Designing a minibinder for a Corynebacterium WhiB regulator

An arginine sits among aromatic and aliphatic side chains at this site on the target, a WhiB family transcriptional regulator from Corynebacterium. Facing it is a helical minibinder of 63 residues.

The target sequence is: MSAVMLTEVWQDRAKCLGRPVNDYDLAIGGWKDKRGRAAQLCQGCPVIAECAQDVLEMGVFGLVRAGIWFEGRAPIKQSKHPKTIRLRQLAEGADRG

The starting binder is: SKEERRYMEIAKEAVKGRSAIMVSIAYRLIVENKVKSLEEFKELLRKTDSSKFRRLREHVLNN

Structures and effects alike are computed: a model's rating of the predicted interface settles each outcome, and nothing is assayed. Each step applies one or two swaps to the incumbent, the best design so far.

What does F53L do in the binder loop before helix 4? It is predicted to be strongly deleterious. F53 only grazes target E8, yet with leucine the binder cannot be placed reliably. So faint a contact does not explain the loss.

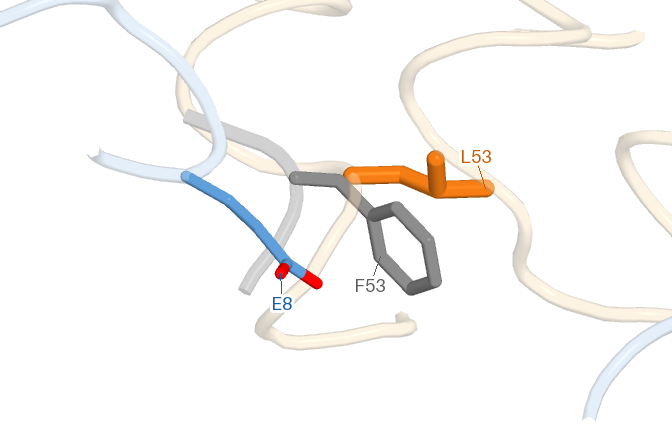
F53L near target E8, with the old side chain gray, the new one orange and target residues blue. The close-ups each come from a single predicted structure, whose polar contacts are dashed; the text counts only contacts that most of the models share.

How do I21F and I25L fare together in helix 2? The predicted effect is negative. Binder I21 nestles against target W10, Q11, C16, C51 and the arginine R65, whereas phenylalanine meets W10, A14 and C16. Position 25 makes little contact either way. The ring may fit poorly, though the swaps are not separated.

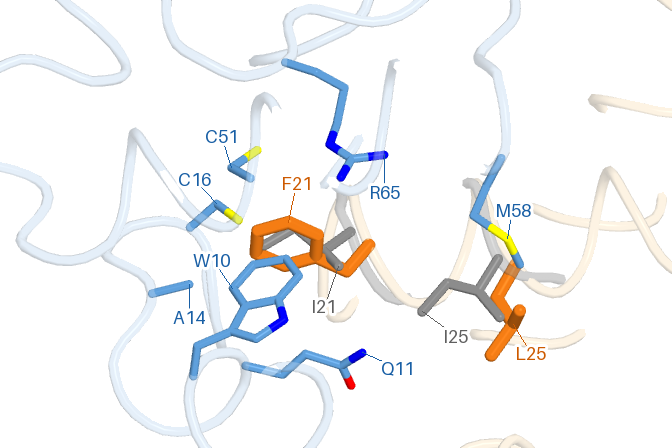
I21F and I25L with target W10, Q11, C16, C51, M58 and R65.

What happens with S24R, also in helix 2? The swap is predicted to impair binding severely. The serine rests against target R65 and hydrogen bonds to it, while the variant has no dependable pose. A long cation beside another plausibly brings both crowding and repulsion.

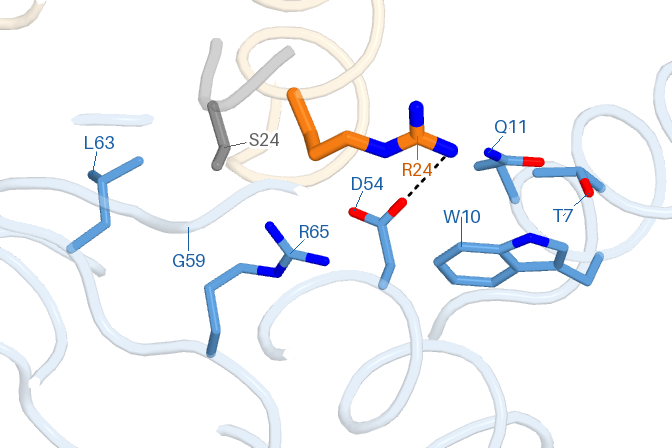
S24R with target W10, Q11, D54, L63 and R65.

And S24H at the same position? It is predicted to be deleterious. Histidine keeps the hydrogen bond to target R65, but the binder shifts, its S19 leaving target L17 and its I21 leaving target C51. The ring seems to find room at its neighbors' expense.

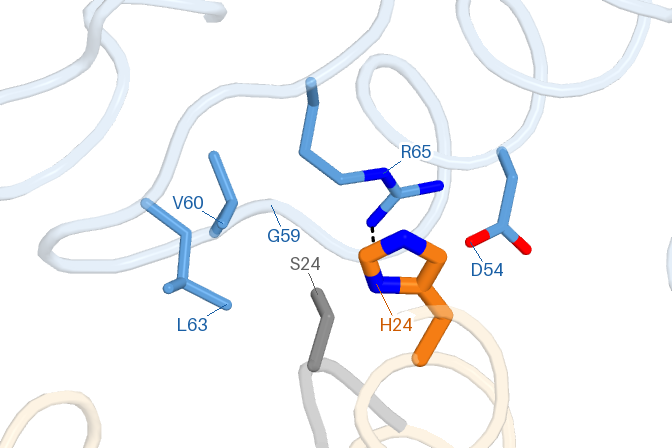
S24H with target D54, G59, V60, L63 and R65.

What follows from R54E and R55K in helix 4? The pair is predicted to be neutral, and the starting design remains the incumbent. Binder position 54 bonds to target E8 through its backbone, which may be why charge reversal is tolerated. K55 loses the arginine's salt bridge to target E8 but preserves the one to target D12.

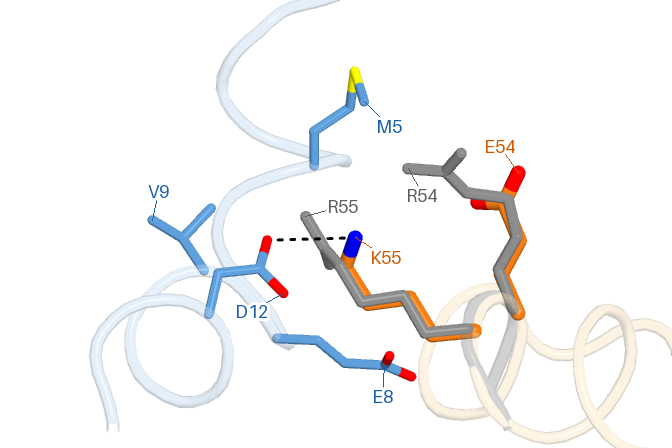
R54E and R55K with target M5, E8, V9 and D12.

Does S51V, in the loop before helix 4, make a difference? Predicted binding is about the same, and the swap is not kept. Serine leans on target V4, while valine finds no lasting partner, suggesting that this contact is dispensable.

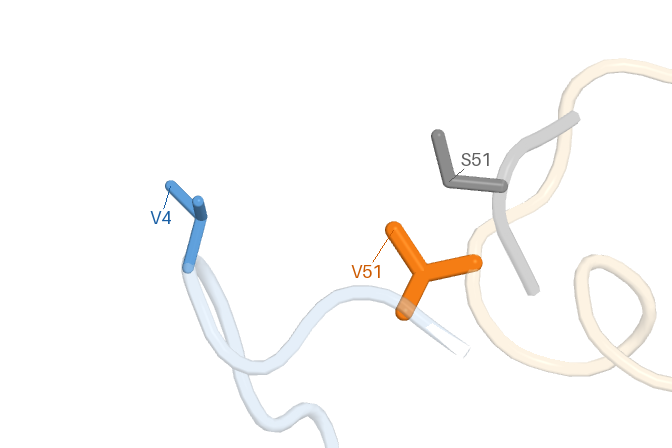
S51V with target V4.

What about R18Q, in the loop before helix 2, combined with S24D? This step is predicted to improve binding, and both swaps enter the incumbent. Binder D24 forms a salt bridge with target R65, hydrogen bonds to the backbone of target G62 and L63, and lies against target F61. A short carboxylate suits a spot offering both a cation and backbone amides. Q18 loses the old backbone bond to target G18, so aspartate is the likelier contributor, although neither swap is tested alone.

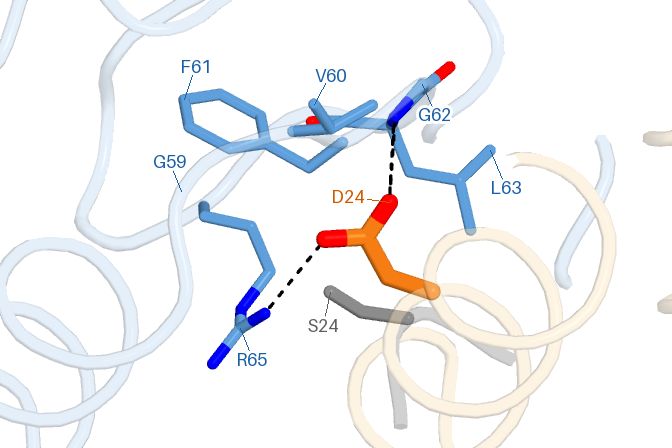
S24D with target F61, G62, L63 and R65.

How does this incumbent respond to Q18L with R55E? The predicted effect is strongly negative. Binder R55 had bonded to the backbone of target E8 and paired with target D12. Glutamate holds neither, and the binder moves, while position 18 stays peripheral. Repulsion from the acidic patch is a reasonable inference.

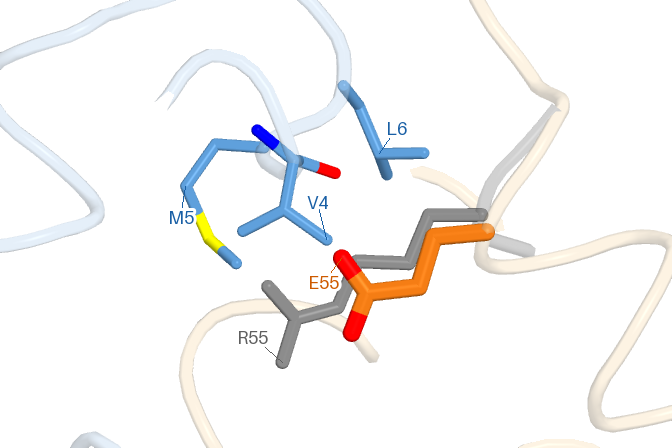
R55E with target V4, M5 and L6, the old binder laid onto the new pose.

What does I21A do by itself? It is predicted to impair binding greatly. Alanine still reaches target W10 and Q11 but gives up C16, C51 and R65. It probably leaves empty a pocket that the branched isoleucine fills.

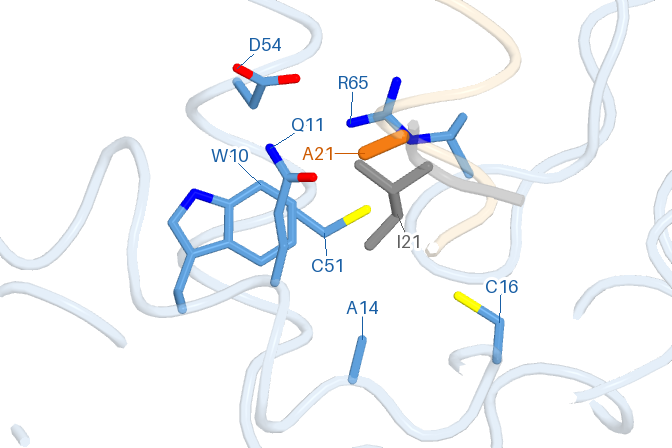
I21A with target W10, Q11, C16, C51 and R65.

How do S19Q and A20D fare where the loop enters helix 2? Together they are predicted to be highly deleterious. Binder D20 gains a salt bridge to target R65, but Q19 lacks the serine's packing against target C16 and L17. The pose changes, and binder I21 parts from target C51 and R65. The new charge pair apparently cannot repay the disturbed fit.

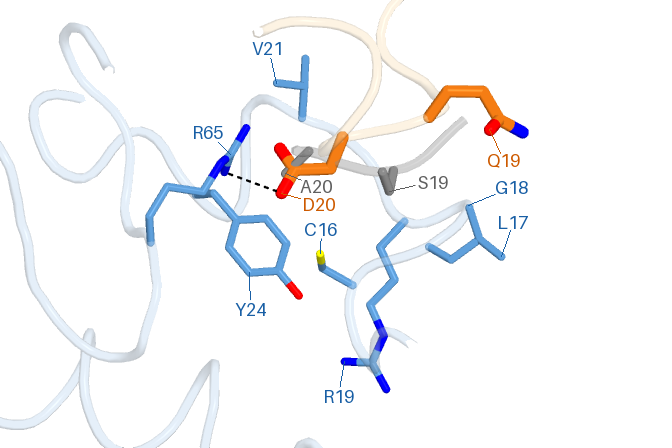
S19Q and A20D with target C16, L17, Y24 and R65.

What is the effect of R55M alone? Predicted binding falls sharply. Methionine keeps none of the arginine's hold on target E8 and D12, and the binder shifts. Read alongside the lysine and glutamate variants, this suggests that position 55 needs a positive charge as well as length.

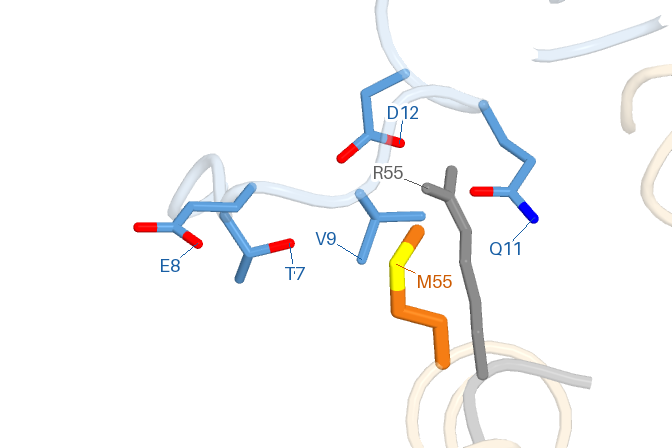
R55M with target T7, E8, Q11 and D12.

Where do D24A and Y27F, both in helix 2, lead? They have a large negative predicted effect. Alanine forfeits the salt bridge to target R65 and the bonds to the target backbone. Binder F27 stays against target F61 but loses the tyrosine's contact with G62. The lost carboxylate looks costly, but either swap could contribute.

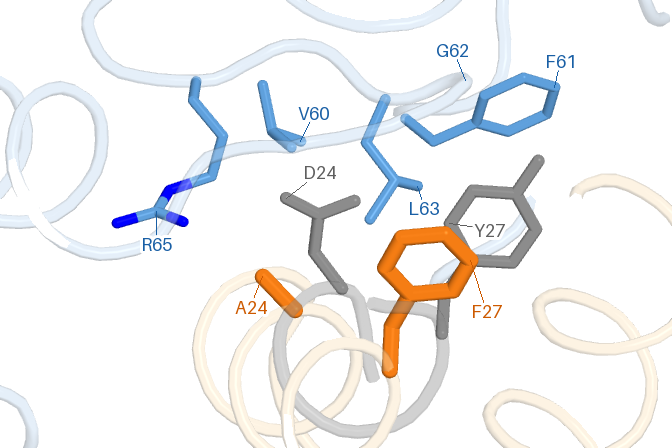
D24A and Y27F with target F61, G62, L63 and R65.

What happens when R5D reverses a charge in helix 1? The swap is predicted to be beneficial and is carried forward. The arginine paired with target D25, whereas aspartate pairs with target R73, which now also lies against binder M8 and Y27. Trading partners may help by drawing R73 into further packing.

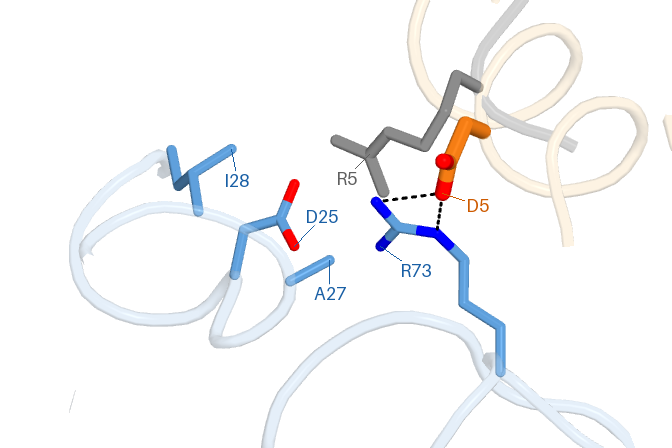
R5D with target D25, A27, I28 and R73.

How does Y27Q fare on this background? It is predicted to impair binding heavily. The tyrosine touches target V60, F61, G62 and R73, and glutamine retains only F61. Binder D5 and M8 also lose target R73, so the ring may help hold that arginine in place.

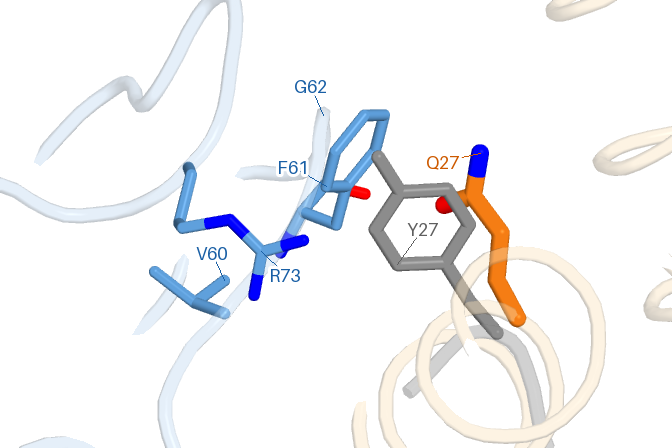
Y27Q with target V60, F61, G62 and R73.

What of A20I paired with Y27F? The predicted effect is severely negative. Binder A20 had sat against target C16 and Y24, and Y27 against the loop around target F61, but no trustworthy pose remains. Isoleucine may be too bulky, though the missing tyrosine hydroxyl could matter too.

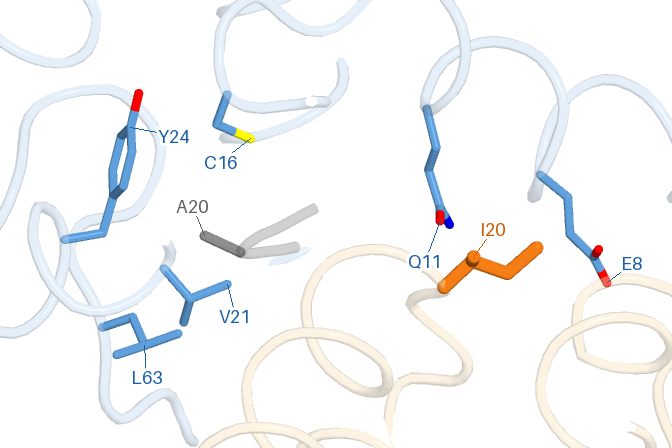
A20I with target C16, V21, Y24 and L63, the variant laid onto the earlier design's pose.

Do Q18M and A20S change the picture? They are predicted to be strongly deleterious. Binder S20 keeps target Y24 but loses C16, and position 18 still only brushes the surface. The binder moves, taking its M8 away from target G62 and L63. A hydroxyl may be unwelcome at position 20, but this step does not isolate it.

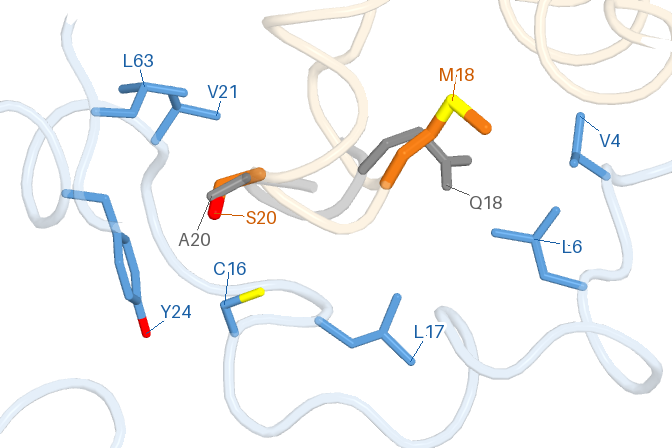
Q18M and A20S with target C16, L17, V21 and Y24.

What does S51R do in the loop before helix 4? Its predicted effect is large and negative. Serine now only skims target V4 and E8, and the arginine variant cannot be positioned with confidence. Since valine was tolerated earlier, length or charge may be the trouble, but the contacts do not say.

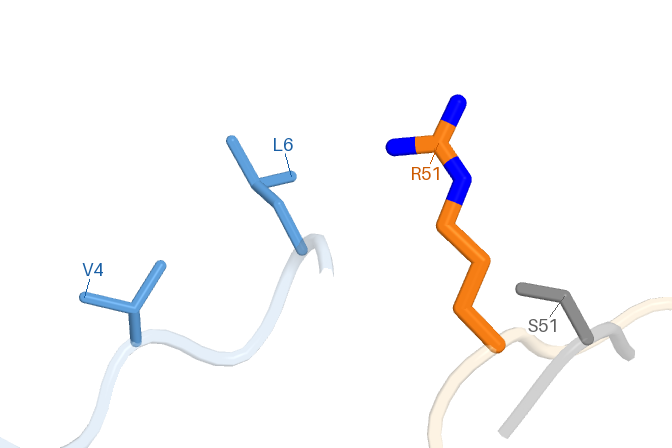
S51R with target V4 and L6.

How does I25R fare in helix 2? It is predicted to improve binding and joins the incumbent. Isoleucine rested on target M58, while arginine bonds to the backbone of target T7 and bridges target E8 and D54. Binder K52 also gains a salt bridge to target E57. A long cation appears well matched to these acids.

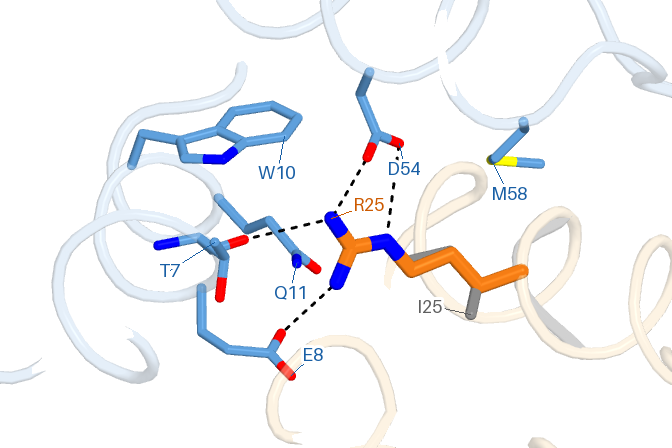
I25R with target T7, E8, D54 and M58.

The best design overall carries R5D, R18Q, S24D and I25R. It is predicted to bind far better than the start, with a confidently modelled interface.

Its sequence is: SKEEDRYMEIAKEAVKGQSAIMVDRAYRLIVENKVKSLEEFKELLRKTDSSKFRRLREHVLNN

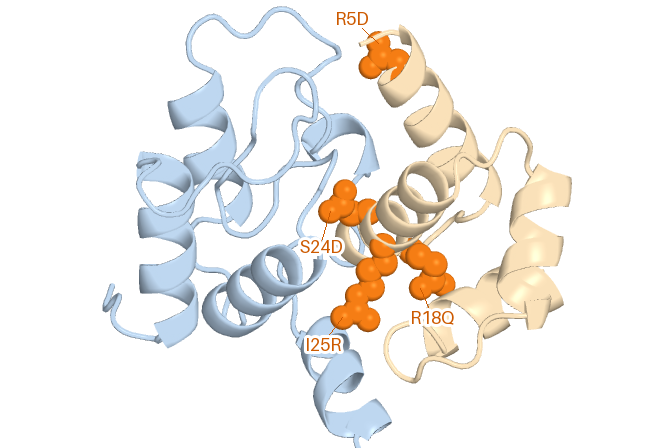
The final complex, with the target pale blue, the binder pale orange and side chains that differ from the start as orange spheres.

What, then, does this target want? The predictions favor an interface centered on binder helix 2. Isoleucine at 21 fills the pocket by target W10, C16 and C51, and aspartate at 24 meets target R65 and the nearby backbone. Arginine at 25 reaches target E8 and D54, and tyrosine at 27 lies against target F61 and R73. Small alanine seems preferred at 20, although every replacement came with another swap. On the flanks, the predictions favor an acid at binder position 5 for target R73 and a cation at 55 for target D12.

They argue against shrinking binder position 21, putting bulky side chains at 24, replacing the ring at 27 with glutamine, or removing the positive charge at 55. They also disfavor arginine at 51 and leucine at 53, even though both binder positions make little contact with the target.